Side-chain preferences of a minibinder against a Bacteroidota STAS/SEC14 domain

A methionine sits on a helix of the target, among small and nonpolar residues and close to a short stretch of strand. This surface belongs to a STAS/SEC14 domain-containing protein from unclassified Bacteroidota, and a 68-residue minibinder lies against it with two helices. All structures and effects described here are computed, with each variant judged at its predicted interface, and none is measured.

Target sequence: MITFTGNKNNGILYGLSEGKITIQDMMGAIDYCLDNEELPRNLLILEDARLARPEFSPEDLSRIAEKQKKLFPLYHSIRHAVIHNTPENTALAMVFEQKYISPAYKLKVFSTEEGALIWLKKR

Starting binder sequence: SEMSEEDRKEFLKHIRKYIDYLKDELENNPDLDEIEREQNKERLRILVEMHKKYGGEDLEEEVKPFLQ

Predicted structure:
Amino acid sequence: MITFTGNKNNGILYGLSEGKITIQDMMGAIDYCLDNEELPRNLLILEDARLARPEFSPEDLSRIAEKQKKLFPLYHSIRHAVIHNTPENTALAMVFEQKYISPAYKLKVFSTEEGALIWLKKR
Amino acid sequence: SEMSEEDRKEFLKHIRKYIDYLKDELENNPDLDEIEREQNKERLRILVEMHKKYGGEDLEEEVKPFLQ
């Protein structure tokens, strides 16, 4: 399950990914950003995925990335920090990060919330 | 999750590219602060582990100089 909690005071969209995470969960998270016109157009996302168990493969990453491209004309920039604490989930997210780089969307993987927040707050 | 041979080779290819990026950052980016430097070392250790786990070469000796 992927859930969002906005914090308008600091401008960061907080996400929590926990338990079984399917490709449908990933698609739903993208739809939230596609459908929400009130989100900042320089979007900062902190996703806590330390309790997530992805049930999608590296093969599924291309489908996720194709849907993400629909966000690019709607946002000036998206900076997405994700927190993982297992080697396999970290490596999977890092491969996604490298494979699907764009000027409009930057993803970075962290092992701690502190590191993620520092990166999100950098210009 | 089960991975096809093609997907495994693609995964290893991208792991290799990321390892090369991290080596370059650790060696050639004077703007890395202490926190970022330690994060990049941790990322490098994880990727070497996963490269081997997925049937790639053992890159531990190659990356060792960058972990010091």

Mutations are always in the binder. Each variant is compared with the parent sequence, the best design up to that point.

Once E49Q and M50F are made, the binder is predicted to grip the target far more loosely. In the second helix of the parent, E49 rests on target P87, and M50 on P87, E88 and A91. The variant has no reliable docked position. A rigid ring may fit this patch less well than flexible methionine, but the two mutations cannot be separated.

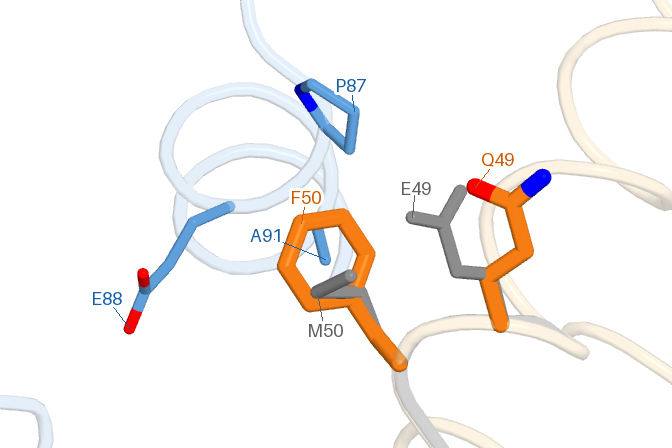
M50F and E49Q laid onto the parent's pose near target P87, E88 and A91, with old side chains gray, new ones orange and target residues blue. Dashes in these pictures mark polar contacts in a single prediction; the text goes by what most predictions agree on, which may be fewer bonds.

Under I15R and E42M, predicted affinity falls steeply. I15, in the first helix, only grazes target V95, and E42, in the second, has no lasting contact. The variant cannot be placed with confidence. A charge beside a nonpolar surface could be costly, although either mutation may be responsible.

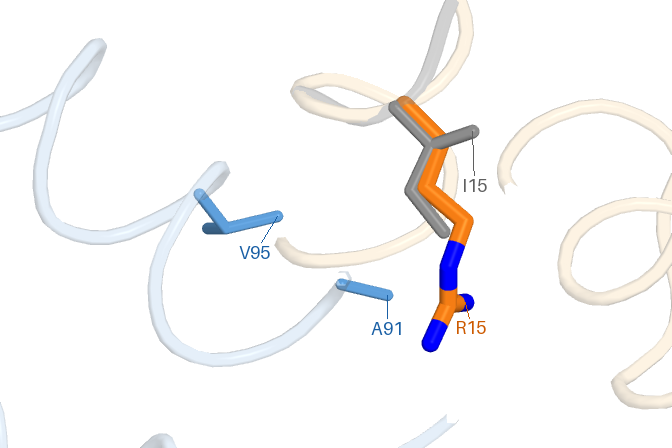
I15R laid onto the parent's pose near target A91 and V95.

The D7E mutation increases the binder's predicted affinity. Both acids lie near the like charge of target E59, and elsewhere binder Y54 loses its hydrogen bond to E88, so the contacts do not explain the gain. The longer side chain may simply suit the first helix better. D7E enters the parent sequence.

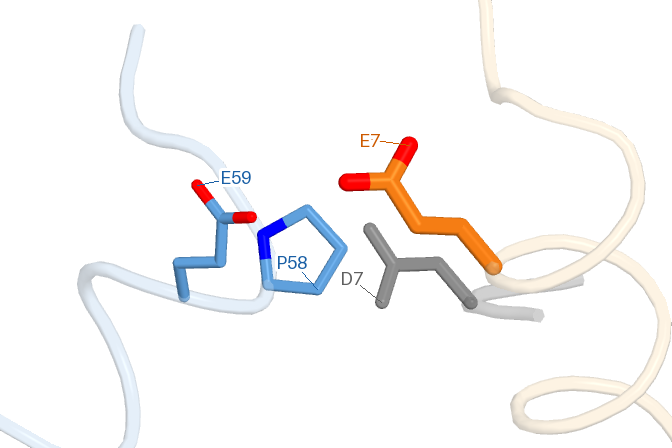
D7E beside target P58 and E59.

For Y18K, the prediction is severely impaired binding. The first-helix tyrosine lies against target M94, E97 and Q98 and hydrogen-bonds to E97. Lysine forms a salt bridge with E97 and still meets Q98, but loses M94, while binder H14 loses contact with K99. The charge pair appears to be a poor substitute for a broad ring.

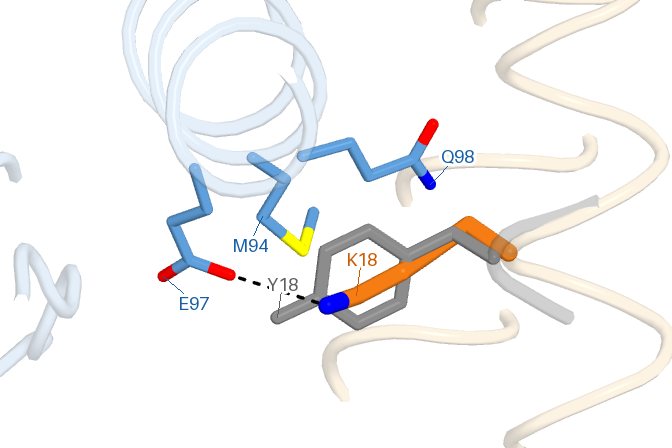
Y18K with target M94, E97 and Q98.

When K17E is modeled, the complex is strongly destabilized. The first-helix lysine leans on target Q98, which glutamate scarcely reaches. The reversed charge may also be unwelcome near target E97.

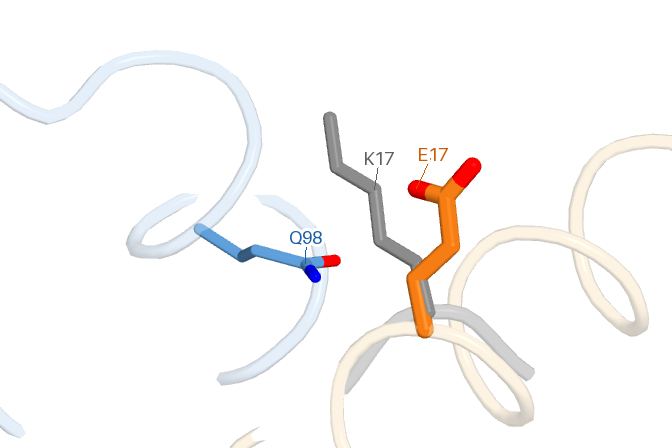
K17E beside target Q98.

With M3V, the binder is expected to hold the target more loosely. Neither residue makes a steady target contact from this loop near the N-terminus, so the contacts leave the loss unexplained.

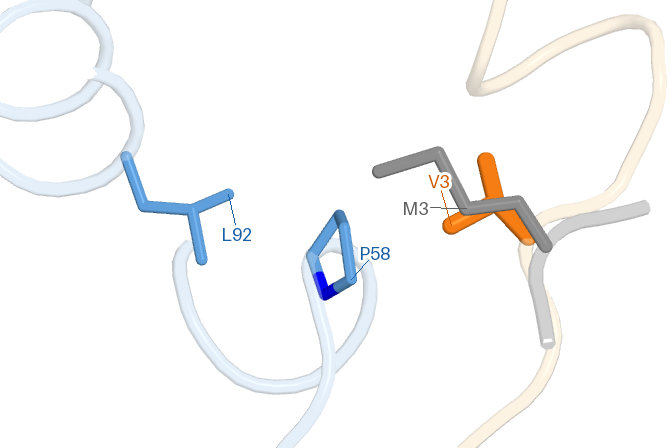
M3V near target P58 and L92.

Under I35Y and E36H, computed affinity drops sharply. In the parent's second helix, I35 brushes target I118 and E36 forms a salt bridge with K108. The variant yields no dependable pose. Removing an acid from a lysine-bearing surface and adding a bulky ring are both plausible causes.

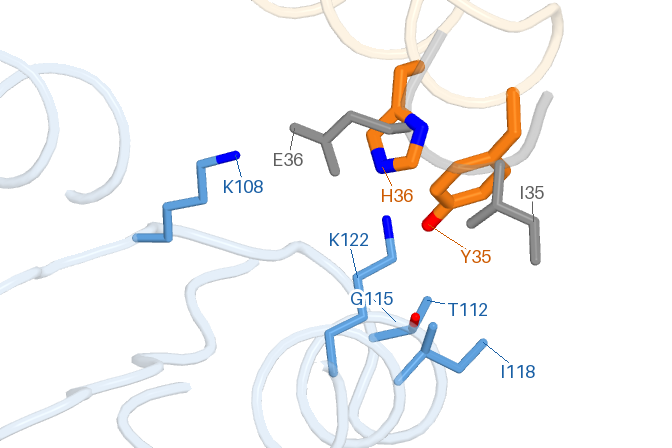
I35Y and E36H with target K108, T112, G115, I118 and K122.

The Q39S mutation greatly decreases predicted affinity. Q39 extends from the second helix to lie against F110 on the target's strand, and with serine no convincing complex emerges. Serine is probably too short to span that gap.

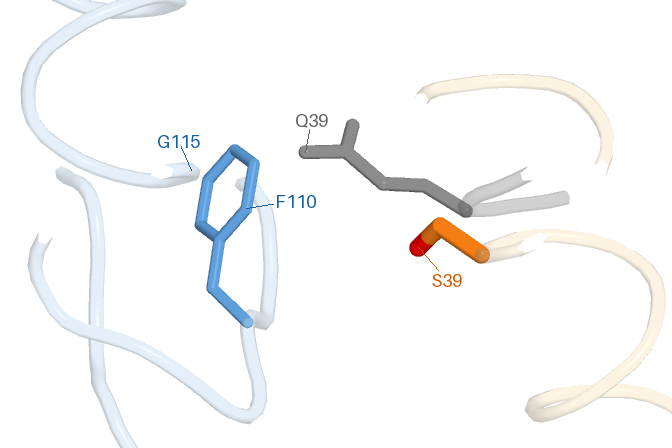
Q39S near target F110 and G115.

For K17E with Y18A, the prediction is much weaker binding. The parent's K17 meets target Q98 and its Y18 covers M94, E97 and Q98, whereas the variant's placement is uncertain. K17E is already damaging alone, so the cost of the alanine is unknown.

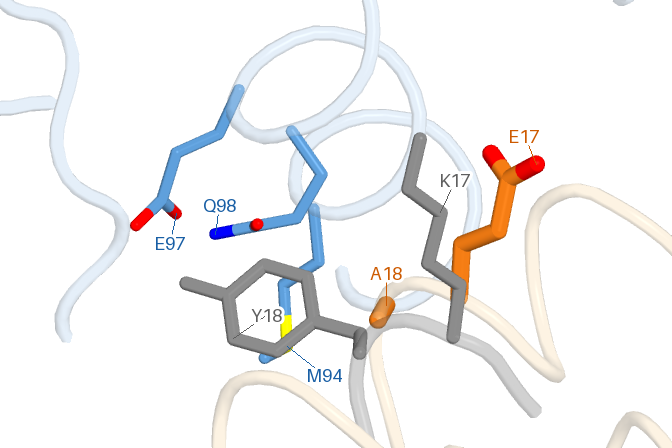
Y18A and K17E with target M94, E97 and Q98.

When F11S is modeled, the complex is greatly destabilized. F11, in the first helix, covers target A91, L92 and V95, and the serine variant has no trustworthy pose. A small polar side chain presumably leaves this hydrophobic patch exposed.

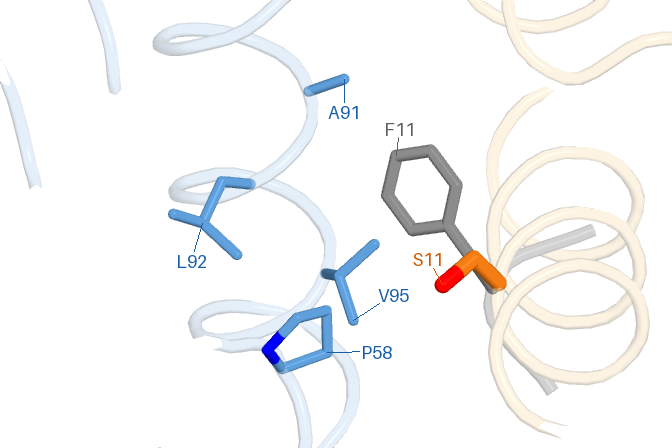
F11S with target P58, A91, L92 and V95.

Once R43M is made, the predicted grip is far weaker. From the second helix, R43 lies against target M94 and hydrogen-bonds to the backbone of V109, despite the nearby positive charge of K108. Methionine touches T90, M94 and S111 but cannot donate that bond. Polar anchoring to the strand seems to matter more than additional packing.

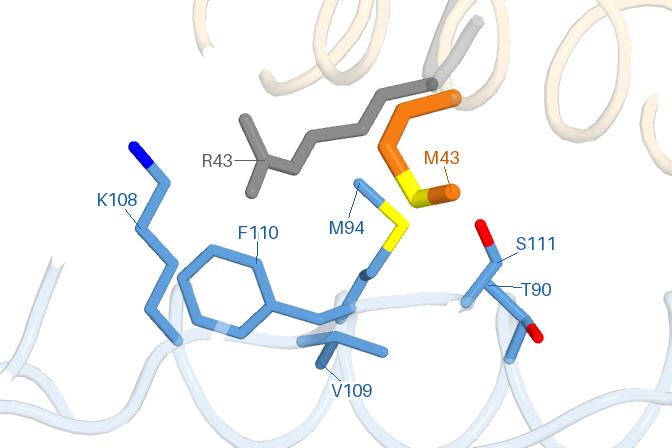
R43M with target T90, M94, K108, V109, F110 and S111.

Under H14G and E49Y, predicted affinity rises. H14, in the first helix, touches target V95, Q98 and K99 and makes a backbone hydrogen bond with Q98. Glycine only skims V95, and binder K17 also loses its contact with Q98, which suggests that these contacts are dispensable. Y49 rests on P87 as glutamate did. An aromatic face suits a proline ring, and removing histidine might relieve crowding, but neither mutation can be credited alone. Both enter the parent sequence.

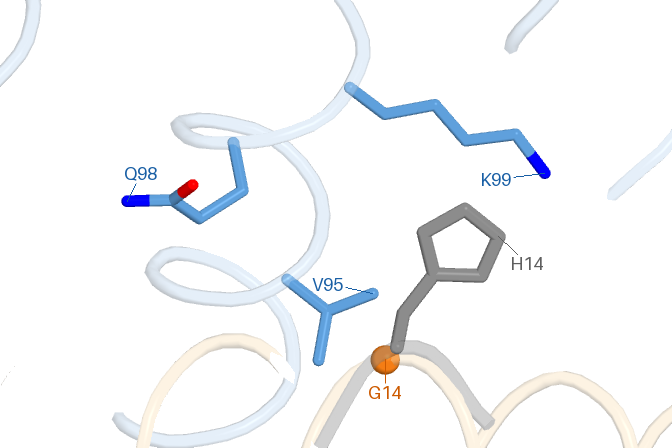
H14G with target V95, Q98 and K99.

In this new parent, Y18K decreases predicted affinity, though less severely than before. Lysine gives up the tyrosine's hydrogen bond for a salt bridge with target E97, and this time touches both M94 and Q98. Elsewhere, binder M3 and F11 gain contact with P58, while E7 leaves P58 and hydrogen-bonds to S57. Even with M94 in reach, a narrow chain appears to cover the site less well than a ring.

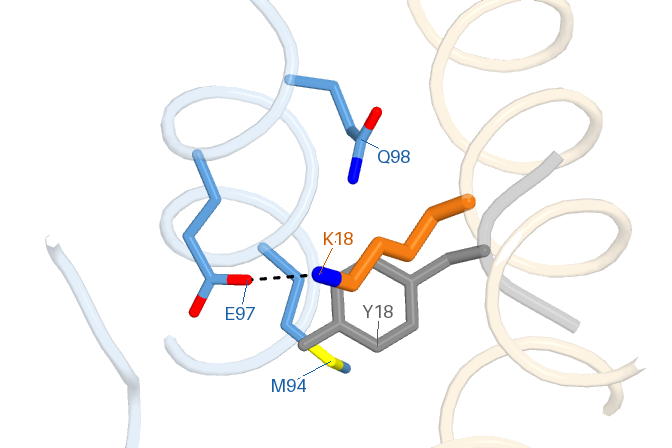
Y18K with target M94, E97 and Q98.

For E10D with Y18K, the prediction is impaired binding. In the first helix, D10 forms a salt bridge with target K99, where the parent's E10 has no steady partner. K18 again pairs with E97 and touches M94 and Q98. The added bridge is not enough to make up for replacing the tyrosine.

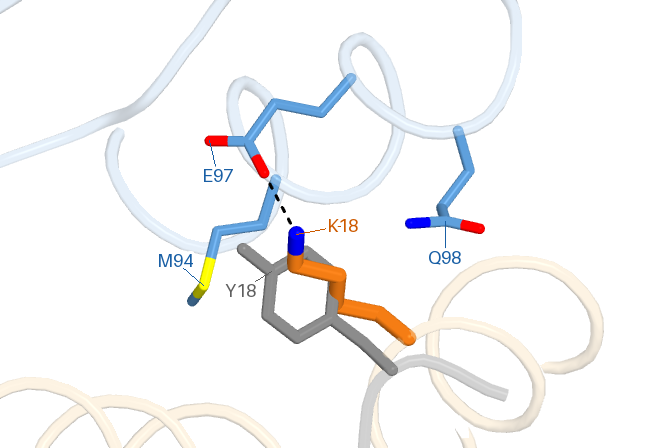
Y18K with target M94, E97 and Q98, in the variant that also carries E10D.

When Y18K and D31E are modeled together, the complex is destabilized. Neither acid at loop position 31 holds on to the target. K18 makes the same contacts as with Y18K alone in this parent, and the same shifts occur around target P58, so the missing tyrosine is the likely cause.

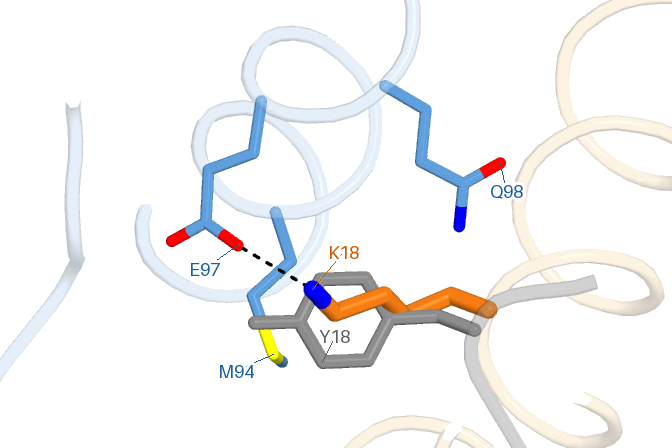
Y18K with target M94, E97 and Q98, in the variant that also carries D31E.

Once Q39N and R43K are made, the binder is predicted to grip much more loosely. The shorter N39 loses target F110. K43 still touches M94 but lacks arginine's contact with K108 and its hydrogen bond to the V109 backbone. Binder M3, F11 and E7 shift around P58 as before. The two mutations cannot be apportioned, but the result agrees with Q39S and R43M in suggesting that reach and hydrogen bonding matter along the strand.

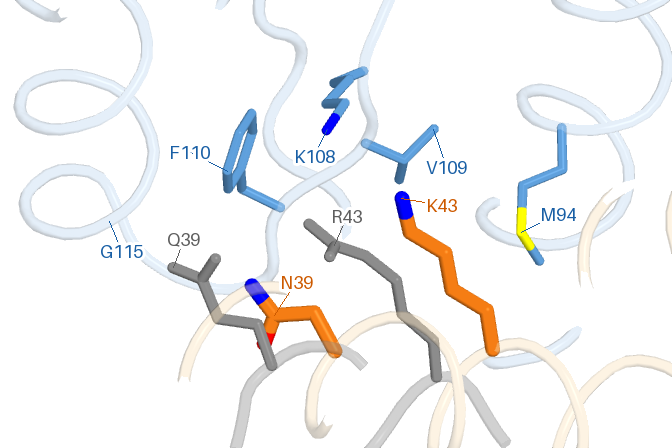
R43K and Q39N with target M94, K108, V109, F110 and G115.

The best design carries D7E, H14G and E49Y. It has a confidently modeled interface and is predicted to bind far better than the starting sequence.

Final binder sequence: SEMSEEERKEFLKGIRKYIDYLKDELENNPDLDEIEREQNKERLRILVYMHKKYGGEDLEEEVKPFLQ

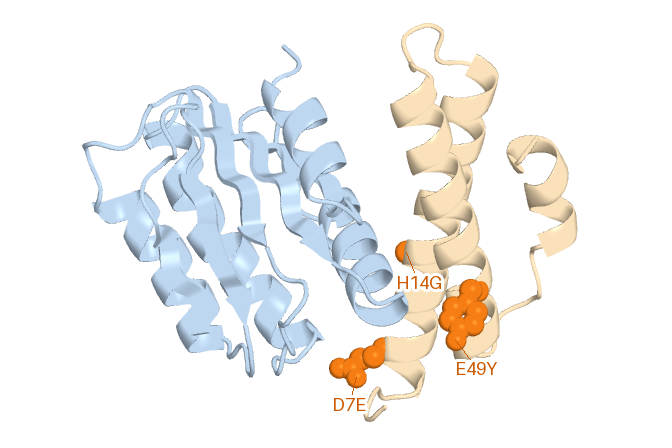
The whole final complex, with the target pale blue, the binder pale orange and the side chains that differ from the start as orange spheres.

The predictions favor a binder that covers the target's nonpolar helical surface and anchors itself to the adjacent strand. Coverage comes from a large hydrophobic ring at binder position 11, over target A91, L92 and V95, and from tyrosine at 18, which spans M94 and Q98 while hydrogen-bonding to E97. Anchoring comes from glutamine at 39, long enough to meet F110, and arginine at 43, bonded to the V109 backbone. Binder I46, L47 and M50 complete the packing from P87 to M94, and D33 and E36 pair with target K122, although none of these is tested alone. Glutamate is preferred to aspartate at 7, and glycine at 14 with tyrosine at 49 is favored as a pair. The predictions discourage small polar residues at 11 or 39, glutamate at 17, valine at 3, methionine at 43, and trading the ring at 18 for a salt bridge.